# An antibody Fv against the penicillinase repressor

Target, the penicillinase repressor from the Terrabacteria group: MNYTHGSLENHIMNVVWALEEDNQDVNICVNTVLEKMNGNGSTRAYTTVKTVMDRLVNKELLTRYKIGKKFCYKSTSSRMQMGKLAIQKLASQYFRNDLGSLAKTVEKEFNQTL

Starting Fv (H: marks heavy-chain residues, L: light-chain residues and no prefix the target's, each chain numbered sequentially): VH: QVQLQESGPGLVKPSETLSLTCTVSGGSIDSIVASWGWIRQPPGKGLEWIGSIDFLRTTYYNPSLKSRVTISVDTSKNQFSLKMNSMTAADTAVYYCARILRLTDPKSDDGISVLFLYWGQGTLVTVSS VL: QSALTQPPSVSGAPGQRVAISCTGSSALIGAGKYVHWYQQLPRTAPKLLIYGNKLRPSGVPDRFSGSQSGTSASLVITGLQPEDEADYFCQSSDSSLGRVVFGTGTKVTVL

Modelled complex:
């Protein structure tokens, strides 16, 4: 199962979440995302970003709605909620649904680097 | 686009168990962000949520029905199912399966809303001797 | 009781405006709680009409609008058309228990 896969998909989702975290009433269009991405030195084309955003709608990571003639997008799950779901899935796959064991593994594995 | 189709018997005798299956096409039943649900509608009446199941197989049931309802998933067949025990005439209804979309509000850390994005056609189940 | 209450029916002539209320407790409607709306045409399954209180999916005409204030939500149809004759249901959920509640339903009649 894949909820998001490509590096461009991940980048776009993080841009959308950042914009929503700054202003939850924001209306996000393709150009909003494109401008944010290109401001970081990226040279993505409008049509490429639109195609990936519509794919994210098909994956139900975004929803799309209209204001006038313009399509706008909203994330279905916040960054934090998506992270919680991913942690639960990881626990299901490798830790027999034991979040405590997962947490101990994370602490033990990375405690010395923190 | 995901499509859903209910299947199962249209007639059930009182006290027996209803068993319905929903076949999902146009997408995988395993999605980390989606849940699946059952809703019913007695003829001429409103909609009643029966229950839901998420990707972790956690089930949520209407408290008024919880004691006699089981929802399950068969990933190999891309299907999910409803089992309802001890049927009575009051259970006569159109039964719908649906794709549930979860929607969170960034302002409300605990606020998760669910909505029914795609619905099956519905199947009438009559409980009669 | 733990329900979302809607008027049983509303009516209007073609071109007119109708509004459907949906009222409930603060556990179902309020800050941080979304209300969704479904249209059910005669002898068909419900179809999502409005979600997240006011967002309109692609394919839903802009004469449909939704709003929420306090413990009440409203669906408004402007420019009423004969094909809008249907049953309309609001719906909410109690996130703490995963409970889903549908409104009592409103029949819209086009005169």
């Amino acid at each position: 199962m894949n909820y998001t896969h490509g590096s461009l998909e991940n980048h776009i989702m993080n841009v959308v979440w950042a914009l929503e975290e700054d202003n939850q009433d924001v209306n996000i269009c393709v150009n909003t995302v494109l401008e944010k991405m290109n401001g970081n030195g990226s040279t993505r084309a409008y049509t490429t970003v639109k195609t990936v955003m519509d794919r994210l709608v098909n994956k139900e990571l975004l929803t799309r709605y209209k204001i006038g003639k313009k399509f706008c997008y909203k994330s279905t799950s916040s960054r934090m909620q998506m992270g919680k779901l991913a942690i639960q899935k990881l626990a299901s796959q490798y830790f027999r649904n034991d979040l405590g064991s997962l947490a101990k593994t994370v602490e033990k594995e990375f405690n010395q680097t923190l | 686009q995901v499509q859903l189709q209910e299947s199962g018997p249209g007639l059930v005798k009182p006290s027996e168990t209803l068993s319905l299956t929903c076949t999902v096409s146009g997408g995988s039943i395993d999605s980390i962000v989606a849940s699946w649900g059952w809703i019913r509608q007695p003829p001429g009446k409103g909609l009643e949520w029966i229950g839901s199941i998420d990707f972790l197989r956690t089930t949520y049931y209407n408290p008024s029905l919880k004691s006699r309802v089981t929802i399950s998933v068969d990933t190999s067949k891309n299907q999910f199912s409803l089992k309802m025990n001890s049927m009575t005439a009051a259970d006569t209804a159109v039964y719908y399966c649906a794709r549930i979309l979860r929607l969170t509000d960034p302002k409300s850390d605990d606020g998760i809303s669910v909505l029914f994005l795609y619905w099956g056609q519905g199947t009438l189940v009559t409980v009669s001797s | 009781q733990s329900a979302l209450t809607q008027p049983p029916s509303v009516s209007g002539a073609p071109g007119q405006r109708v509004a459907i209320s949906c009222t409930g407790s603060s556990a179902l409607i309020g800050a941080g709680k979304y209300v969704h709306w479904y249209q059910q045409l005669p002898r068909t399954a419900p179809k999502l009409l409005i979600y997240g209180n006011k967002l309109r999916p692609s394919g839903v005409p802009d004469r449909f609008s939704g709003s929420q204030s306090g413990t009440s939500a409203s669906l408004v149809i402007t420019g009423l058309q004969p094909e809008d004759e249907a049953d309309y249901f609001c719906q909410s959920s109690d996130s703490s228990l995963g409970r889903v509640v549908f409104g009592t339903g409103t029949k819209v009649t086009v005169l």

All structures and outcomes here came from computation, not from measurements of binding.

## CDR-H3 and the CDR-L2 edge

Step 1 changed H:arginine 102 to proline and L:serine 58 to aspartate, and was predicted to be advantageous. L:Ser58 had rested against Phe71, whereas the aspartate formed a salt bridge with Arg64 on a target strand. Position H:102 only grazed the target with either residue. Elsewhere, L:Tyr34 gained a hydrogen bond to Lys74, while CDR-H3 lost some packing on Thr76 and Gln81. The charge pair was a plausible source of the gain, though proline may also have stiffened the loop. Both changes entered the parent sequence.

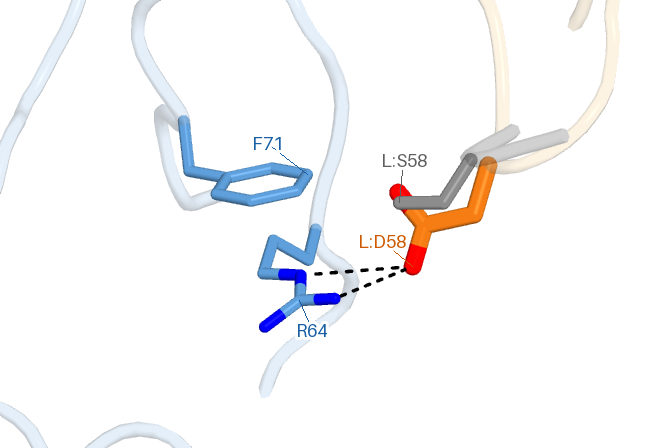
L:serine 58 to aspartate beside Arg64 and Phe71, with the old side chain gray, the new one orange and target residues blue. Here and below, any dashes link polar atoms that lie close in one sampled model; the text follows the consensus of the predictions, so the two can differ.

## The heavy chain along the Gln88 helix

Step 2, H:leucine 56 to lysine with H:valine 114 to phenylalanine, gave what was expected to be a stronger binder. The CDR-H2 leucine had packed against Gln88; lysine hydrogen-bonded to it, arguably a better match for an amide side chain. Neither residue at H:114 made steady contact. H:Phe55 shifted from Lys89 to Leu85, and H:Asp109 picked up contacts with Met80 and Gln81. The pair was carried forward, its separate contributions unresolved.

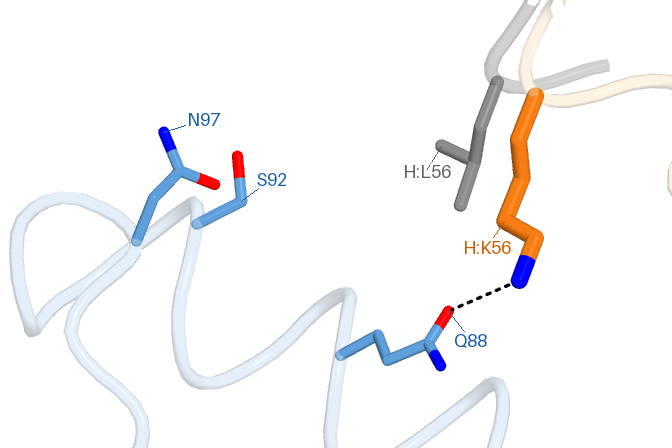
H:leucine 56 to lysine, with target Gln88, Ser92 and Asn97.

## The loops at Glu60 and Thr76

In step 3, H:arginine 99 to leucine and H:threonine 104 to asparagine were computed to be strongly unfavorable. In the parent sequence, H:Arg99 formed a salt bridge with Glu60, and H:Thr104 made a backbone hydrogen bond with Thr76 while lying against Ser78 and Gln81. The variant could not be placed reliably and was dropped. Leucine offered Glu60 no polar partner, a likely cost, but the asparagine may have contributed.

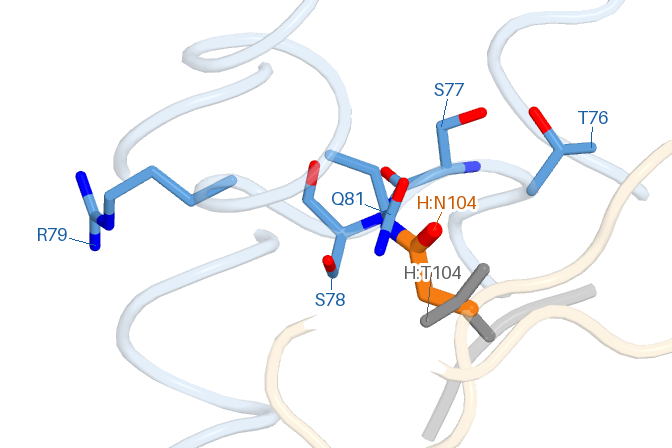
H:threonine 104 to asparagine, laid onto the earlier pose, with target Thr76, Ser77, Ser78, Arg79 and Gln81.

## CDR-L2 and the CDR-H3 tip

Step 4 combined H:aspartate 105 to threonine with L:aspartate 58 to serine. It was predicted to be damaging and was set aside. L:Asp58, by then modelled in a salt bridge with Lys66, gave way to a serine that still touched Lys66 and Phe71 but carried no charge. H:Asp105 had only brushed Gln24, and threonine made no lasting contact. The H:Lys56 bond to Gln88 also disappeared amid rearranged heavy-chain packing. The result was consistent with an acid being useful at L:58.

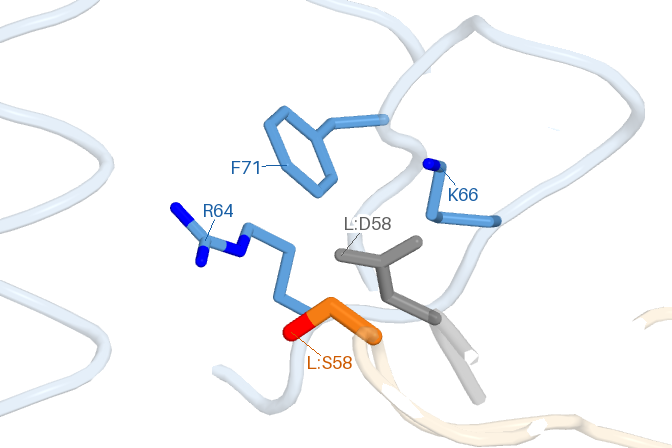
L:aspartate 58 to serine, with target Arg64, Lys66 and Phe71.

A weaker binder was expected from step 5, H:aspartate 110 to asparagine plus L:leucine 55 to proline. Position H:110 gave up only a marginal contact with Gln81. L:Leu55 had packed on Tyr65 and Lys74, and proline kept Tyr65 alone. Nearby, L:Arg56 lost its backbone hydrogen bond with Lys66, and L:Asp58 lost its salt bridge and Phe71 contact. Proline's restricted backbone may have pulled CDR-L2 out of alignment with the strand. Neither change was kept.

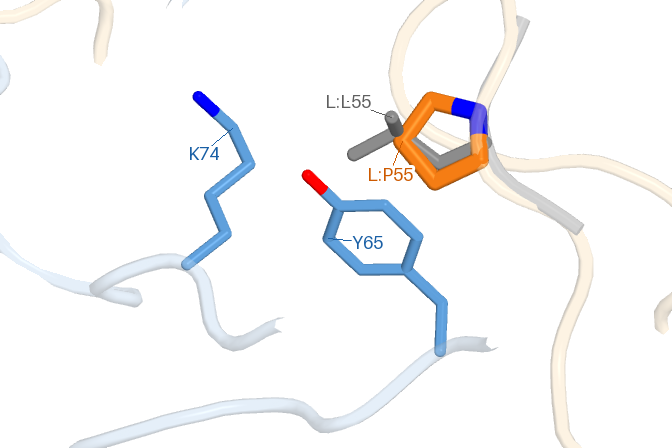
L:leucine 55 to proline, with target Tyr65 and Lys74.

## Around Glu60 and Asp25

Step 6 changed H:arginine 99 to asparagine and H:leucine 101 to tyrosine, and was predicted to be severely damaging. Both original side chains had lain against Glu60, and no credible pose emerged without them. Asparagine may have been too short to reach the carboxylate, or tyrosine too bulky beside it. The parent sequence stayed.

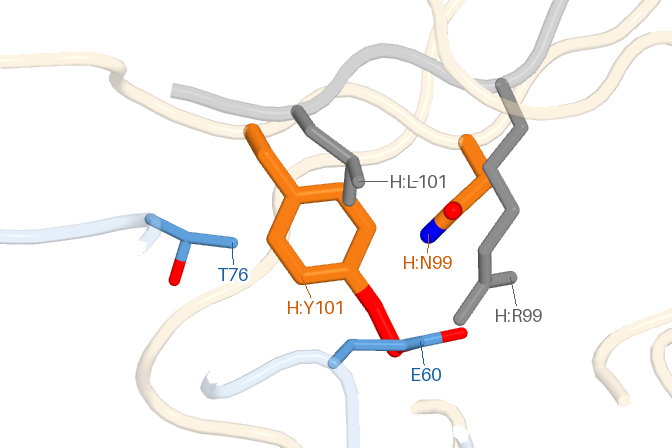
H:leucine 101 to tyrosine and H:arginine 99 to asparagine, with target Glu60 and Thr76.

For step 7, H:leucine 101 to proline and L:lysine 54 to arginine, the computed outcome was highly unfavorable. H:Leu101 had packed on Glu60 and L:Lys54 had paired with Asp25; the variant had no dependable placement and was discarded. Since arginine preserved the charge, proline distorting CDR-H3 seemed the likelier cause, though neither change was tried alone.

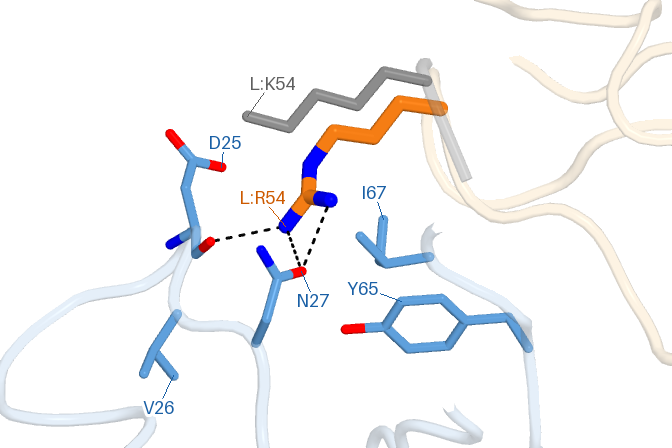
L:lysine 54 to arginine, with target Asp25, Val26, Asn27, Tyr65 and Ile67.

Step 8 paired H:arginine 99 to histidine with H:aspartate 110 to phenylalanine and was predicted to be tolerated, about level with the parent sequence. Histidine replaced the Glu60 salt bridge with a hydrogen bond. Phenylalanine lost the faint Gln81 contact, and H:Ile32 gained packing on Lys89. Apparently a side chain that could reach Glu60 and donate a hydrogen bond could stand in for arginine. With no gain, the changes were not adopted.

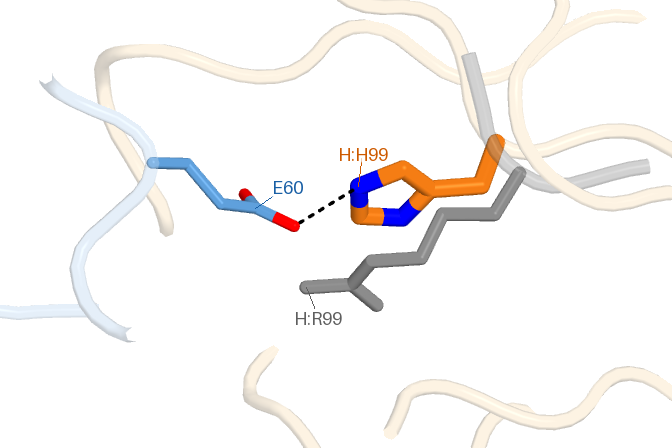
H:arginine 99 to histidine, with target Glu60.

## CDR-H1 and neighboring loops

H:alanine 34 to tyrosine and L:proline 57 to tryptophan made up step 9, which was expected to be a much weaker binder. The alanine had sat just within reach of Glu60, and the proline had skimmed Arg64 and Tyr65. The variant yielded no trustworthy pose, perhaps because one or both positions lacked room for a large ring. It went no further.

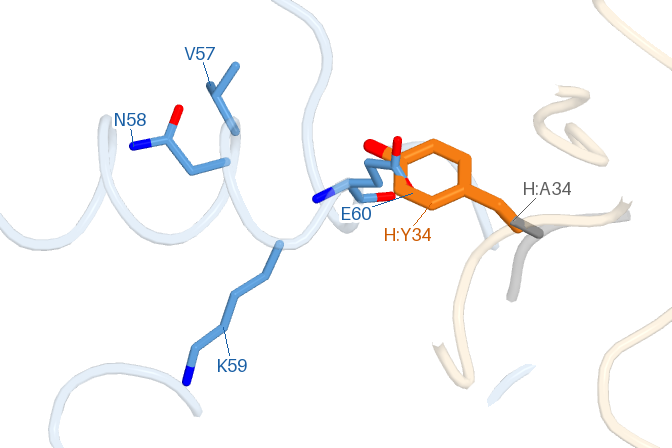
H:alanine 34 to tyrosine, laid onto the earlier pose, with target Val57, Asn58, Lys59 and Glu60.

Step 10 changed H:tryptophan 36 to serine, H:serine 108 to glutamine and H:leucine 117 to arginine. Together they were computed to be favorable. None of these positions held a steady target contact just before or after, so direct contacts did not explain the gain. CDR-H3 may have settled differently: H:Pro102 now packed on Thr76, while H:Thr104 and H:Lys107 gained hydrogen bonds to the backbones of Thr76 and Glu21, respectively. H:Asp109 released Met80 and Gln81, and L:Tyr34 lost its packing on Lys74. All three changes joined the parent sequence.

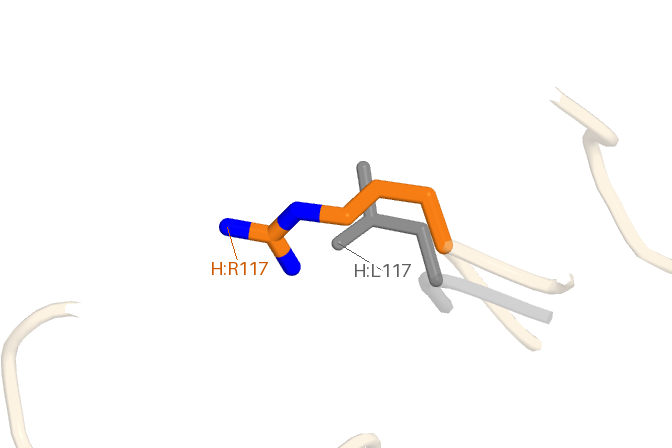
H:leucine 117 to arginine, with no target residue close enough to be drawn.

## The light chain along the Thr63–Lys66 strand

Step 11, H:tyrosine 118 to leucine with L:tyrosine 51 to arginine, was predicted to be very damaging. Arginine at this light-chain framework position kept the hydrogen bond and packing with Thr63, but lost the tyrosine's Tyr65 packing and its bond to the Arg64 backbone. H:118 lost a slight Glu60 contact, and CDR-H3 rearranged around Thr76. A flat ring probably suited this strand better than a flexible cation near Arg64 and Lys74. Both tyrosines were retained.

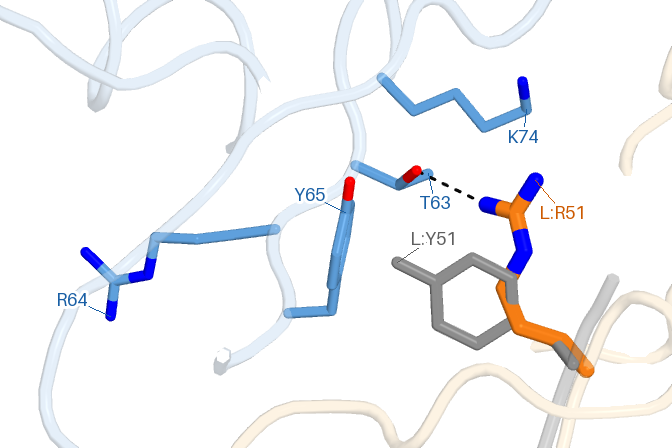
L:tyrosine 51 to arginine, with target Thr63, Arg64, Tyr65 and Lys74.

In step 12, L:proline 57 to glutamate and L:aspartate 58 to phenylalanine were computed to be unfavorable. Phenylalanine still packed on Phe71 but could not form the salt bridge, modelled with Arg64 in this parent sequence. Glutamate only grazed Arg64, so an acid one position earlier did not appear to compensate. The L:Arg56 backbone bond with Lys66 and a salt bridge between H:Asp109 and Lys84 also went. The pair was rejected.

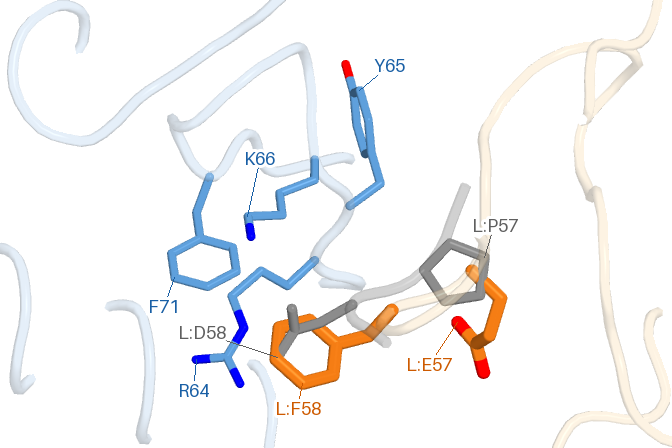
L:aspartate 58 to phenylalanine and L:proline 57 to glutamate, with target Arg64, Tyr65, Lys66 and Phe71.

## Lys74 and the Glu60 loop

Step 13 changed H:leucine 103 to isoleucine and L:leucine 55 to glutamine, and a far weaker binder was expected. H:Leu103 had packed on Lys74, whereas isoleucine made only glancing contact with Lys74 and Thr76, and H:Thr104 lost a hydrogen bond to the Thr76 backbone. Glutamine still lay on Tyr65. Branching nearer the backbone may have unsettled CDR-H3, but these modest contact losses did not fully explain so large a drop. Both leucines stayed.

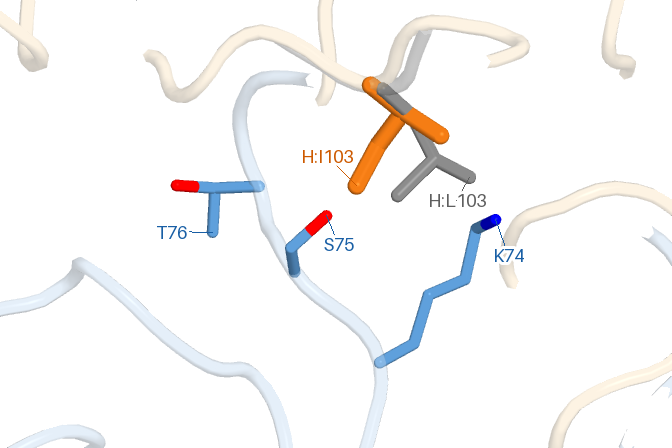
H:leucine 103 to isoleucine, with target Lys74, Ser75 and Thr76.

Step 14 brought H:valine 33 to lysine and H:arginine 99 to isoleucine, a pair predicted to be strongly damaging. H:Val33 had packed on Met82 and H:Arg99 had paired with Glu60. No convincing pose remained, and the variant was dropped. A charge beside methionine and a nonpolar group facing glutamate were both plausible mismatches.

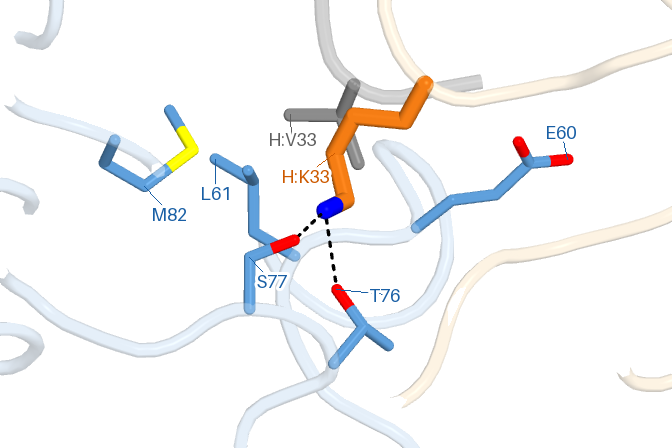
H:valine 33 to lysine, with target Glu60, Leu61, Thr76, Ser77 and Met82.

## The whole interface

The best design came from step 10 and carried the changes of steps 1, 2 and 10. It had a confidently modelled interface and was expected to be a much stronger binder than the starting Fv.

Final sequence: VH: QVQLQESGPGLVKPSETLSLTCTVSGGSIDSIVASSGWIRQPPGKGLEWIGSIDFKRTTYYNPSLKSRVTISVDTSKNQFSLKMNSMTAADTAVYYCARILPLTDPKQDDGISFLFRYWGQGTLVTVSS VL: QSALTQPPSVSGAPGQRVAISCTGSSALIGAGKYVHWYQQLPRTAPKLLIYGNKLRPDGVPDRFSGSQSGTSASLVITGLQPEDEADYFCQSSDSSLGRVVFGTGTKVTVL

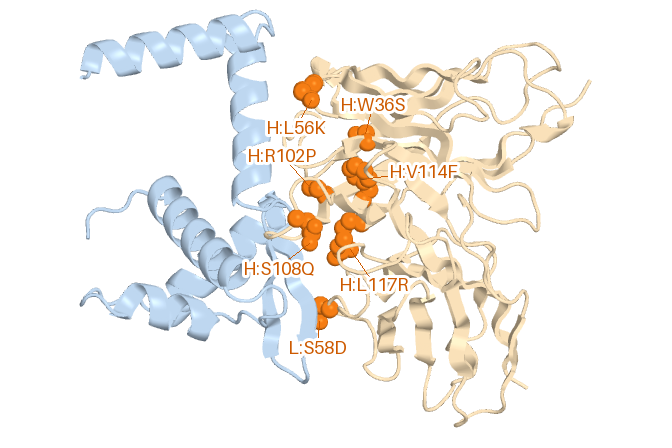
The final complex, with the target pale blue, the binder pale orange and side chains that differ from the start as orange spheres.

Because changes always came in groups, the preferences at single positions remained inferences. At Glu60, the predictions favored a hydrogen-bond donor with enough reach at H:99, arginine or histidine, beside H:Leu101. Along the Thr63–Lys66 strand, they favored aromatic L:Tyr51, L:Leu55 on Tyr65, backbone pairing through L:Arg56, and an acid at L:58 facing Arg64 or Lys66.

Around Lys74 and Thr76, the favored arrangement had H:Pro102 and H:Leu103 packing and H:Thr104 bonding to the target backbone. The helix from Met82 to Lys89 took nonpolar H:Ile32, H:Val33 and H:Phe55, with polar H:Lys56 at Gln88 and acidic H:Asp109 at Lys84.

The predictions disfavored designs with aliphatic or short residues at H:99, proline at H:101 or L:55, large rings at H:34 and L:57 together, or no acid at L:58. Even conservative swaps, such as isoleucine at H:103, warranted caution.